Editing an antibody against an archaeal eL19 protein

The starting design was an antibody Fv modelled with both chains against a largely helical face of its target, an eL19 ribosomal domain protein from a Candidatus Bathyarchaeota archaeon. All structures and binding effects described here were computed, and none was measured.

Target: MSLKNQRRLAASLLGSGESRIWIDPEETTRVESAITRQEIKSLIDSGRIRLLQKKGVSRHLRFLRDKRQLAPVSYKLLLGMSKGGAFRSRSHVDEYVKAHELQRKR

Starting design: VH: EVQLQQSGAELVRPGALVKLSCKASGFTLKNFLMHWVKQRPEQGLEWIGWIFPAYGQIIYDPRFRGKASITADTSSNTAYLQLSSLTSEDAAVYYCATPSISYFLFMEYWGQGTTLTVSA VL: DIQMTQSPSSLFASLGGKVTITCKASQDISRYLAWFQHKPGKGPRLLIHYASTLSPGIPSRFSGSGSGRDYSFSISNLEPEDIATYYCLQAYSPPTFGGGTKLEIK

This is the structural model for those sequences.
Amino acid sequence: MSLKNQRRLAASLLGSGESRIWIDPEETTRVESAITRQEIKSLIDSGRIRLLQKKGVSRHLRFLRDKRQLAPVSYKLLLGMSKGGAFRSRSHVDEYVKAHELQRKR
Amino acid sequence: EVQLQQSGAELVRPGALVKLSCKASGFTLKNFLMHWVKQRPEQGLEWIGWIFPAYGQIIYDPRFRGKASITADTSSNTAYLQLSSLTSEDAAVYYCATPSISYFLFMEYWGQGTTLTVSA
Amino acid sequence: DIQMTQSPSSLFASLGGKVTITCKASQDISRYLAWFQHKPGKGPRLLIHYASTLSPGIPSRFSGSGSGRDYSFSISNLEPEDIATYYCLQAYSPPTFGGGTKLEIK
Repeated sequence: MSLKNQRRLAASLLGSGESRIWIDPEETTRVESAITRQEIKSLIDSGRIRLLQKKGVSRHLRFLRDKRQLAPVSYKLLLGMSKGGAFRSRSHVDEYVKAHELQRKR
Repeated sequence: EVQLQQSGAELVRPGALVKLSCKASGFTLKNFLMHWVKQRPEQGLEWIGWIFPAYGQIIYDPRFRGKASITADTSSNTAYLQLSSLTSEDAAVYYCATPSISYFLFMEYWGQGTTLTVSA
Repeated sequence: DIQMTQSPSSLFASLGGKVTITCKASQDISRYLAWFQHKPGKGPRLLIHYASTLSPGIPSRFSGSGSGRDYSFSISNLEPEDIATYYCLQAYSPPTFGGGTKLEIK
């Protein structure tokens, strides 16, 4: 079953795009039965629908910088790449850092 | 085999604009940083900036902001350095350089250099 | 802006001898330092990266060491092809070169 309408309503309520809407995969049946904006709001309030923040990647990069796991040059490089759409997730950032030896050296 | 082939020597007038090229072979430029470096006898080597074409990232040393413009054409695998409002201080040899995948932050492969002469 | 102070500006040495060049950074650069060889008419050649790691194909008579702000580069068993200018580069932040050292062999 499609959750397009539920995702669209949730995006409207949260003031975001649909791609940033997370629906709990174990609650699909419950979410599917929600029709009204108030029902969708209830699912948001209960944590069954959430807004995924782009901050996940940017926040992770700042975390790595602040924990001194990235030299300033590496942070600057990765931040620019992130703004250009390079990374899908925090784990993709970690894989890239490892593959290119961008961890801070001692 | 990685190679960087730079354009030929340039003789230009003060106040003019010049565009230097650096054609990459043996790798896909889009996926790597390309650095530009200036070399004058009295000043040694000076880093100008880098471009990461896949992500639209361009970084300049502050001393070259407004002087240098770095671009790339990924379809021709070529990077460019444009210098504007030329003066005698811009007369130098200019190099392009790129890292290897293993040493991503360091300039392993270098072009042969392009000599820029500025005269009245 | 990290300044690199390279010493000496020039050297004379004998074939088979040993020379040492130093670079001092204006701040801790955490071993983000490279050494380059530059000969007229050619692009610079990367010898050492991350303070002490030899690049592929570089003879072991080239060596580097250091940490924090203070770094050293040595060439032992000097050969005629070692006549060149040598530069350090910090890559902890946007790169900065040292002033260079001209090596001549007598």

Residues are numbered sequentially along each chain. VH gathered Leu33, Trp50, Phe52 and Phe104 around the target's Leu77, while VH Phe52 and Tyr55 covered the target's Met81. Beside this hydrophobic patch, VL Tyr32 and Tyr92 lay against the target's Ala71 and its C-terminal tail, combining ring contacts with hydrogen bonds. Each step edited the best design so far, called the reference.

Step 1 paired VH F52L with VL Y92K and was predicted to weaken binding. VH Phe52 had rested on the target's Leu77 and Met81, while VL Tyr92 had covered Ala71 and Pro72 and hydrogen-bonded to Arg104. The variant could not be placed reliably. Losing the rings may have hurt, as may bringing lysine near arginine.

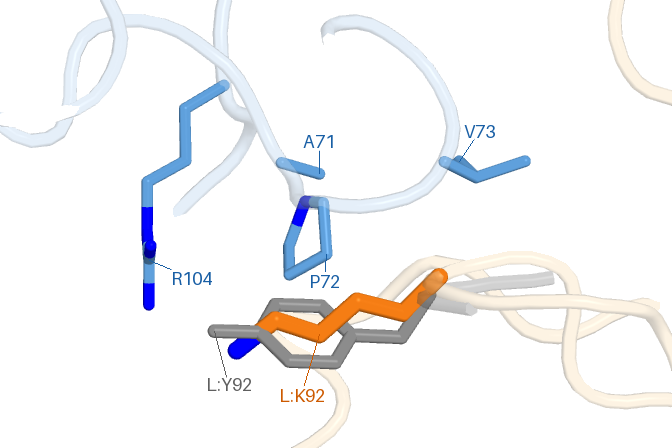
VL Y92K is laid onto the earlier pose near target Ala71, Pro72 and Arg104, with the old side chain gray, the new one orange and target residues blue. The close-ups each come from a single predicted structure, whose polar contacts are dashed; the text counts only contacts that most of the models share.

In step 2, VH A54R, Y103N and F104H improved the modelled interface. VH His104 kept the phenylalanine's contact with target Leu77, reached His100 and added a hydrogen bond to Tyr96. A ring with polar nitrogens plausibly suits this edge of the hydrophobic patch. The other two positions made no consistent contact before or after, but their share cannot be separated out. All three edits entered the reference.

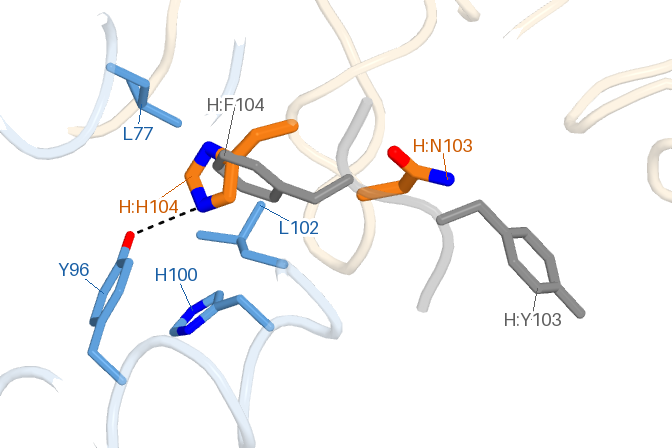
VH F104H and Y103N are shown with target Leu77, Tyr96, His100 and Leu102.

Step 3 combined VH Y55H, Q57Y and L105W, with a strongly negative predicted effect. VH Tyr55 had spanned the target's Met81, Gly84 and Ala86, VH Gln57 had hydrogen-bonded to the backbone of target Lys76, and VH Leu105 had met target Val73. No dependable pose emerged, so crowding by the two larger rings is only a possible explanation.

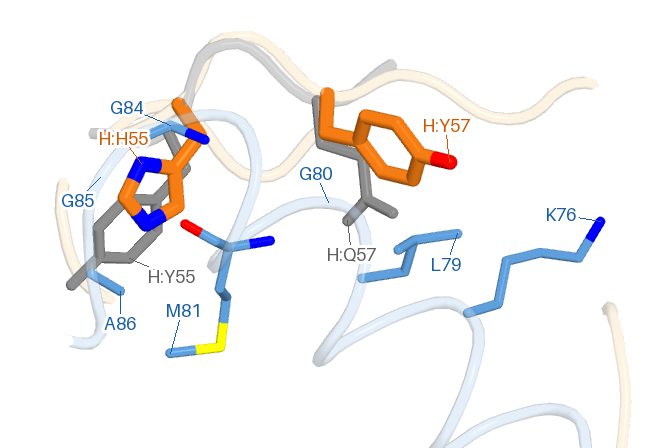
VH Y55H and Q57Y are overlaid on the earlier pose beside target Lys76, Gly80, Met81 and Ala86.

VL Y32V, alone in step 4, was expected to reduce affinity. The tyrosine had lain against the target's Ala71 and Lys105 and hydrogen-bonded to the backbone of Gln103 and Lys105. The variant's placement was uncertain, but valine has neither the reach nor the hydroxyl to reproduce that arrangement.

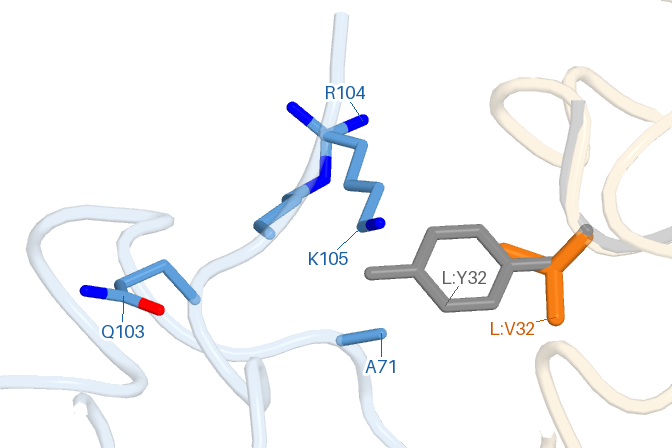
VL Y32V is overlaid on the earlier pose near target Ala71, Gln103, Arg104 and Lys105.

Step 5 introduced VH K30R and VL A91F, which together were predicted to stabilize the complex. VH Arg30 grazed the target's Glu27, where lysine had made no lasting contact. VL Phe91, like the alanine before it, only brushed target Val73. These faint contacts do not explain the gain. Both edits were carried forward.

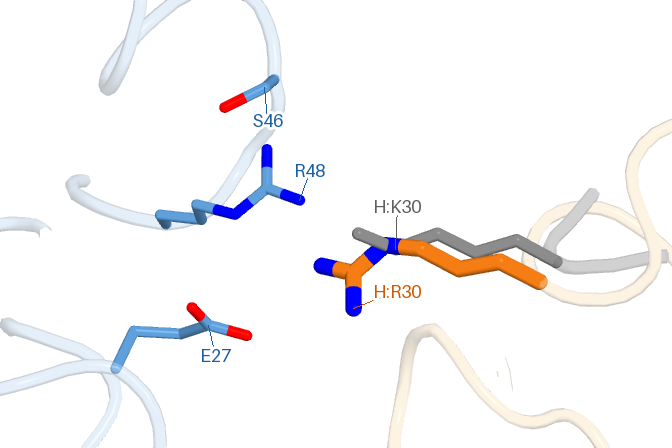
VH K30R appears with target Glu27, Ser46 and Arg48.

With VH R54L in step 6, the modelled interface deteriorated. Neither side chain touched the target consistently, so the contacts offer no explanation. Arginine may simply suit a water-facing position better than leucine does, and it stayed in the reference.

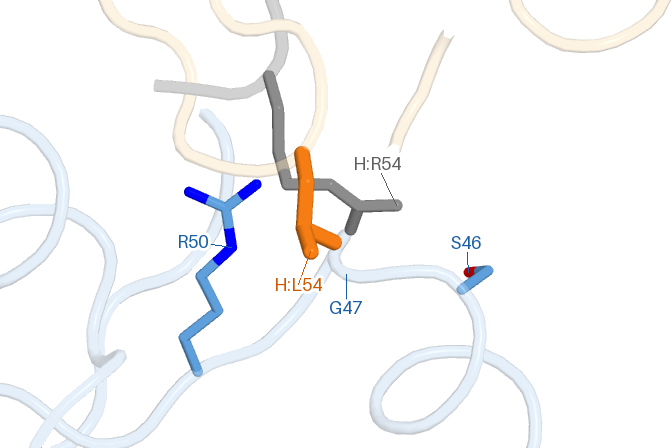
VH R54L is shown with target Ser46, Gly47 and Arg50.

Step 7 brought together VH H104Y, VH F106P and VL S93A and was predicted to weaken binding greatly. VH Tyr104 kept the hydrogen bond to target Tyr96 and reached Leu102, but lacked the bond that histidine made to His100 in this reference. VH position 106 stayed off the target, and VL position 93 remained marginal. The pose shifted: VH Leu105 left target Leu102, and VH Gln57 gained a bond to the backbone of target Leu77. Either the larger ring or proline's backbone constraint could have disturbed the loop.

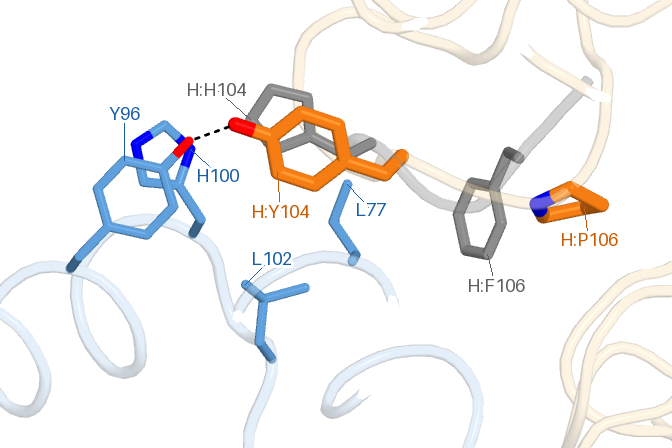
VH H104Y and F106P appear with target Leu77, Tyr96, His100 and Leu102.

For step 8's VH Y55K, VL S30K and VL Y92R, the predicted effect was strongly negative. The edits removed the rings lying on the target's Met81 and Pro72, along with the serine bonded to Arg104. The variant had no trustworthy pose, but new positive charges near the target's basic tail would plausibly be repelled.

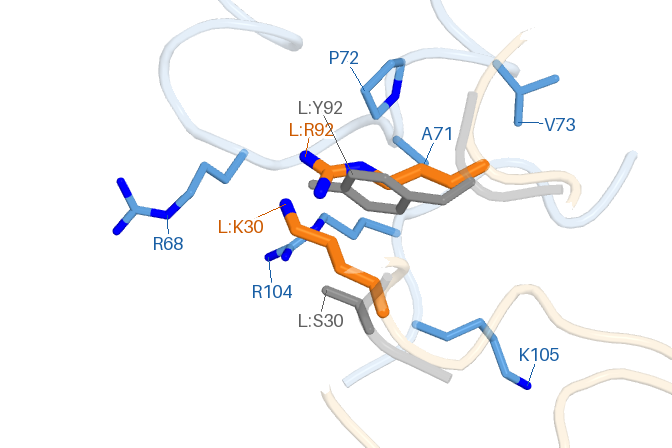
VL Y92R and S30K are laid onto the earlier pose near target Ala71, Pro72, Arg104 and Lys105.

Step 9 tried VL S30T, Y32R and P94L, a set expected to reduce affinity. VL Thr30 touched target Arg104 without serine's hydrogen bond. VL Arg32 bonded to the backbone of target Gln103 but gave up Ala71 and Lys105, while VL Leu94 met target Lys76 as proline had. Contacts elsewhere rearranged, including VH His104 leaving target Leu77, so no single cause could be assigned.

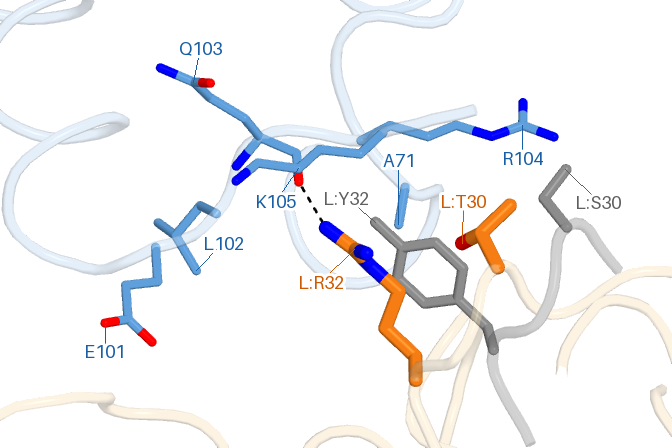
VL Y32R and S30T are shown with target Ala71, Gln103, Arg104 and Lys105.

In step 10, VL P94D was predicted to strengthen binding. Proline had merely rested against the target's Lys76, whereas aspartate formed a salt bridge with it. Because this was the only edit, pairing the lysine's positive charge is the likely source of the gain. VL Asp94 joined the reference.

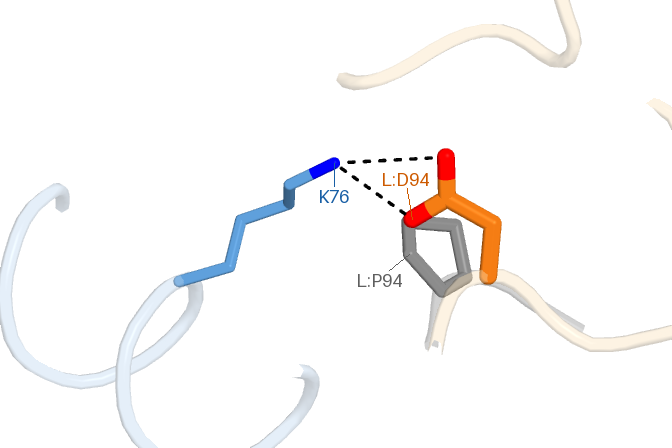
VL P94D is shown beside target Lys76.

Step 11 applied VL Y32R by itself, and the modelled interface deteriorated. Arginine kept a bond to the backbone of target Gln103 but lost the tyrosine's contacts with Ala71 and Lys105. VL Tyr50 also left target Lys105 and bonded to the backbone of Glu101. Together with the valine result, this suggests that the site favors a broad ring with a polar tip.

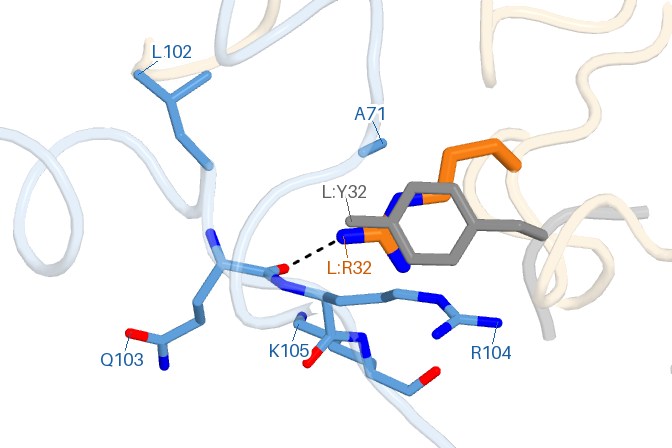
VL Y32R appears with target Ala71, Gln103, Arg104 and Lys105.

VH R30E reversed a charge in step 12 and left predicted binding about the same. In the current reference, VH Arg30 formed salt bridges with the target's Asp24 and Glu26, whereas glutamate found no regular partner. Those bridges apparently contributed little, perhaps because water competes well for exposed charges. The reference kept arginine.

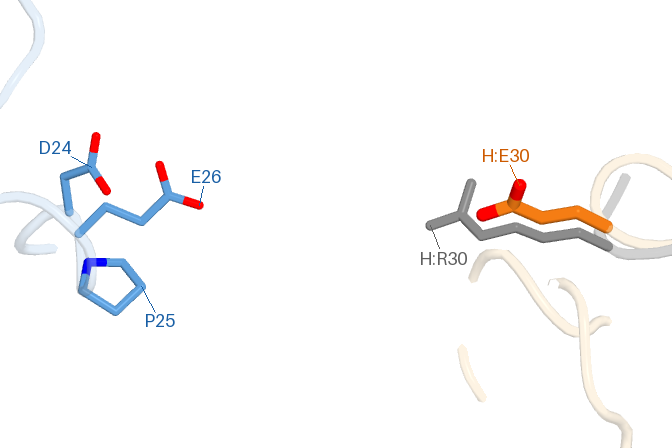
VH R30E is shown with target Asp24, Pro25 and Glu26.

Step 13, VH S102I, made no appreciable difference to expected affinity. Serine had skimmed the target's His100, and isoleucine skimmed both His100 and Glu101, so the extra hydrophobic bulk seemed to find little to bury. The bridge from VH Arg30 to target Asp24 also disappeared. The edit was not kept.

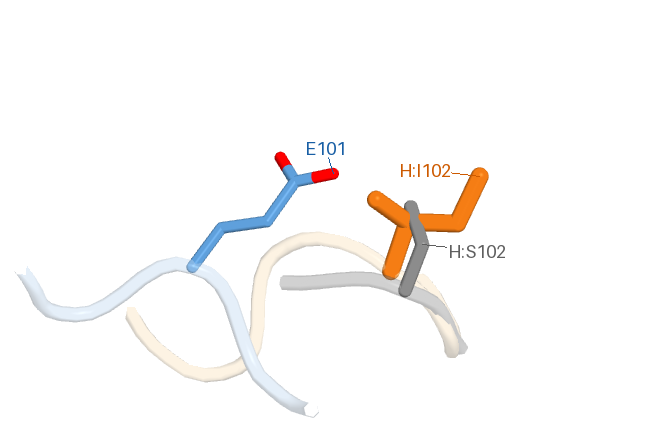
VH S102I appears beside target Glu101.

The predicted effect of VL Y50F in step 14 was roughly neutral. Phenylalanine lay against target Lys105 just as tyrosine had, suggesting that the hydroxyl was dispensable here. VH Arg30 again lost its bridge to target Asp24 without evident cost. The reference was unchanged.

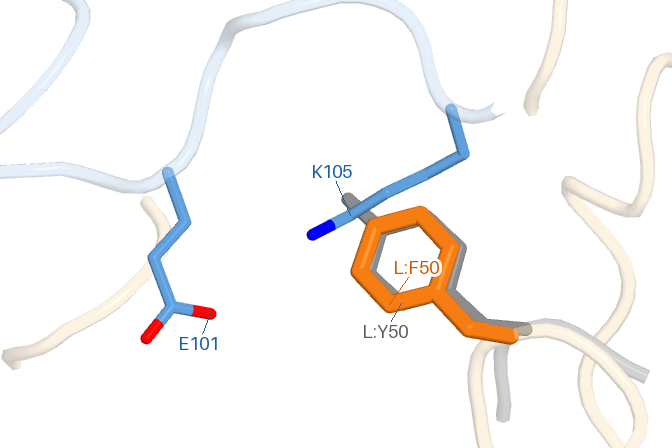
VL Y50F is shown with target Glu101 and Lys105.

Step 15 joined VH F52I to VL Y32N and was predicted to destabilize the complex severely. VH Ile52 retained target Leu77 but lost Met81, and VL Asn32 scarcely reached target Ala71 and Lys105, making neither of tyrosine's hydrogen bonds. VH His104 also left target Leu77, and new contacts from VH Leu105 and VL Tyr50 did not compensate. Removing a ring from each chain probably loosened both halves of the interface.

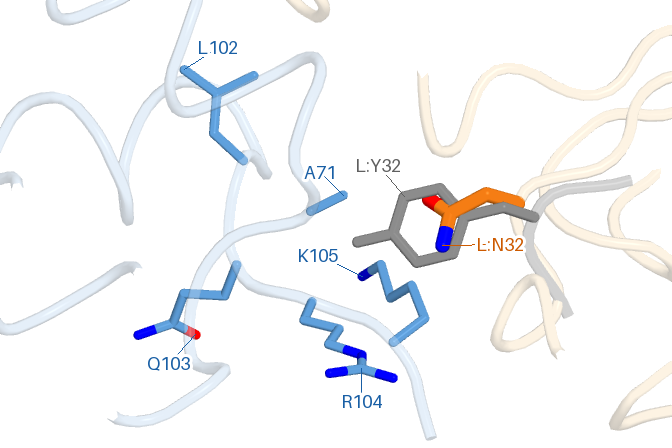
VL Y32N appears with target Ala71, Gln103, Arg104 and Lys105.

After VH L33T, F52Y and S102G in step 16, the modelled interface was about as good as before. VH Tyr52 preserved the contacts with target Leu77 and Met81, consistent with either ring serving there. VH Thr33 only grazed target Leu77, VH Gly102 remained peripheral, and VH His104 no longer pressed against target Tyr96. The set was tolerated but not adopted.

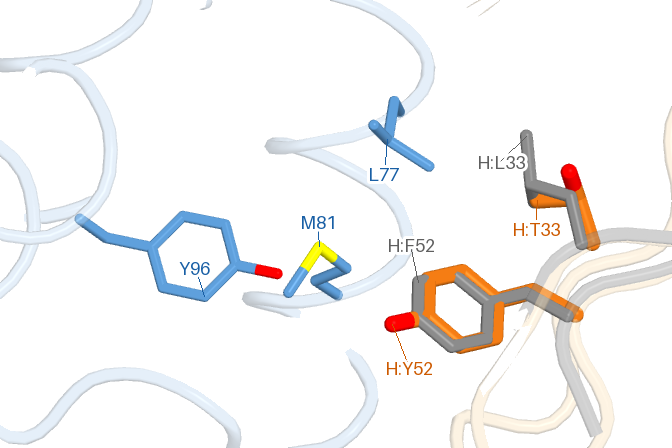
VH F52Y and L33T are shown with target Leu77, Met81 and Tyr96.

Step 17's VH L33R and VL Y50L were expected to reduce affinity sharply. VH Leu33 had touched target Leu77, and VL Tyr50 had supported target Lys105. The variant could not be positioned with any certainty. Threonine and phenylalanine had been tolerated at these respective sites, so the trouble may have been a charge in the hydrophobic patch, the loss of the VL ring, or both.

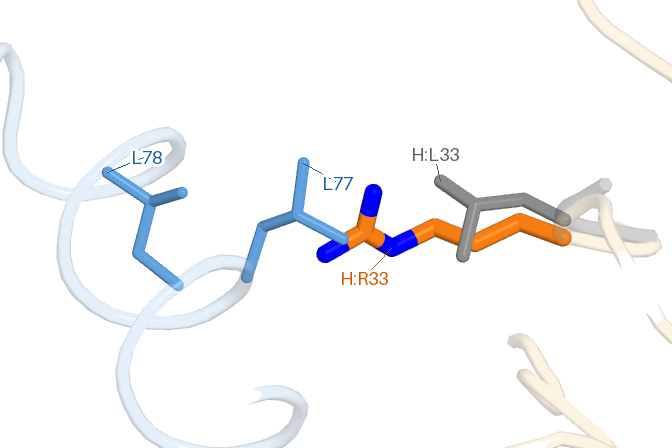
VH L33R is overlaid on the earlier pose beside target Leu77 and Leu78.

In step 18, VH R54S with VL S30D and S93A was predicted to weaken binding. VH Ser54 replaced a positive charge near target Arg50 with a backbone hydrogen bond, and VL Asp30 turned a hydrogen bond to target Arg104 into a salt bridge. VL position 93 stayed marginal. However, VL Tyr32 lost both its ring contact and its hydrogen bond with target Lys105, which may have outweighed the attractive local changes. The edits were dropped.

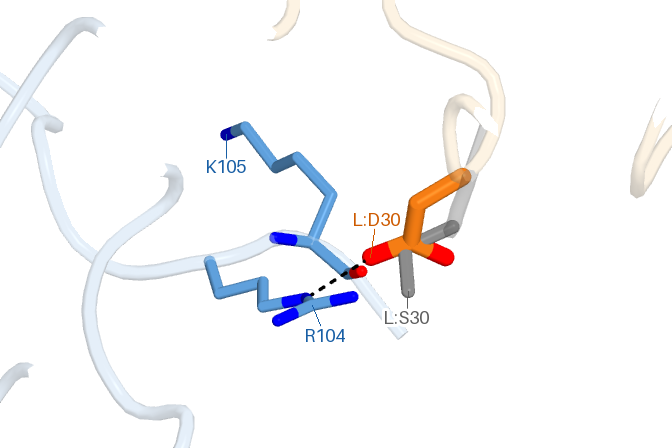
VL S30D is shown with target Arg104 and Lys105.

The best design was therefore the reference from step 10, carrying VH K30R, A54R, Y103N and F104H with VL A91F and P94D. It was predicted to bind far better than the start, although confidence in its modelled interface was only moderate.

Final design: VH: EVQLQQSGAELVRPGALVKLSCKASGFTLRNFLMHWVKQRPEQGLEWIGWIFPRYGQIIYDPRFRGKASITADTSSNTAYLQLSSLTSEDAAVYYCATPSISNHLFMEYWGQGTTLTVSA VL: DIQMTQSPSSLFASLGGKVTITCKASQDISRYLAWFQHKPGKGPRLLIHYASTLSPGIPSRFSGSGSGRDYSFSISNLEPEDIATYYCLQFYSDPTFGGGTKLEIK

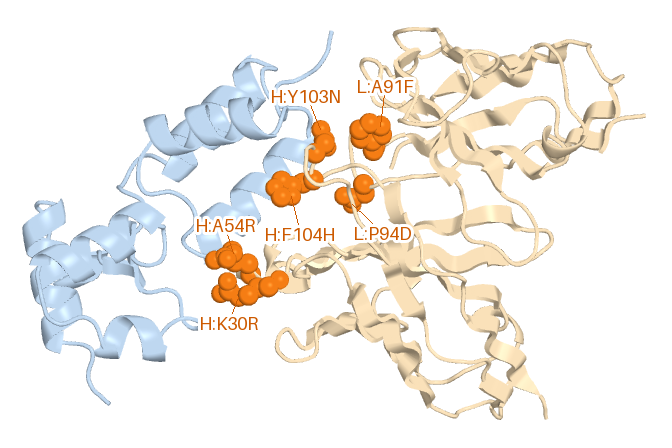
The whole final complex is shown with the target pale blue, the binder pale orange and the side chains that differ from the start as orange spheres.

Against this target, the predictions favor a hydrophobic VH surface over the target's Val73, Leu77 and Met81. That means phenylalanine or tyrosine at VH 52 and an uncharged residue at VH 33, alongside VH Trp50, Tyr55 and Leu105, though none of these positions was edited alone and Trp50 was never varied. At the patch's edge, they favor histidine at VH 104, hydrogen-bonded to target Tyr96, with the caveat that it arrived with other edits.

In VL, the clearest preferences are aspartate at 94, opposite target Lys76, and tyrosine at 32, holding the backbone of the target's tail. Grouped edits also support keeping VL Tyr92 and a ring at VL 50. The predictions disfavor replacing these rings with smaller side chains, adding positive charge near target Arg104 and Lys105, and putting leucine at VH 54. Peripheral contacts at VH 30 and 102 appeared to matter little, and a new salt bridge looked most useful when it left the neighboring aromatic contacts intact.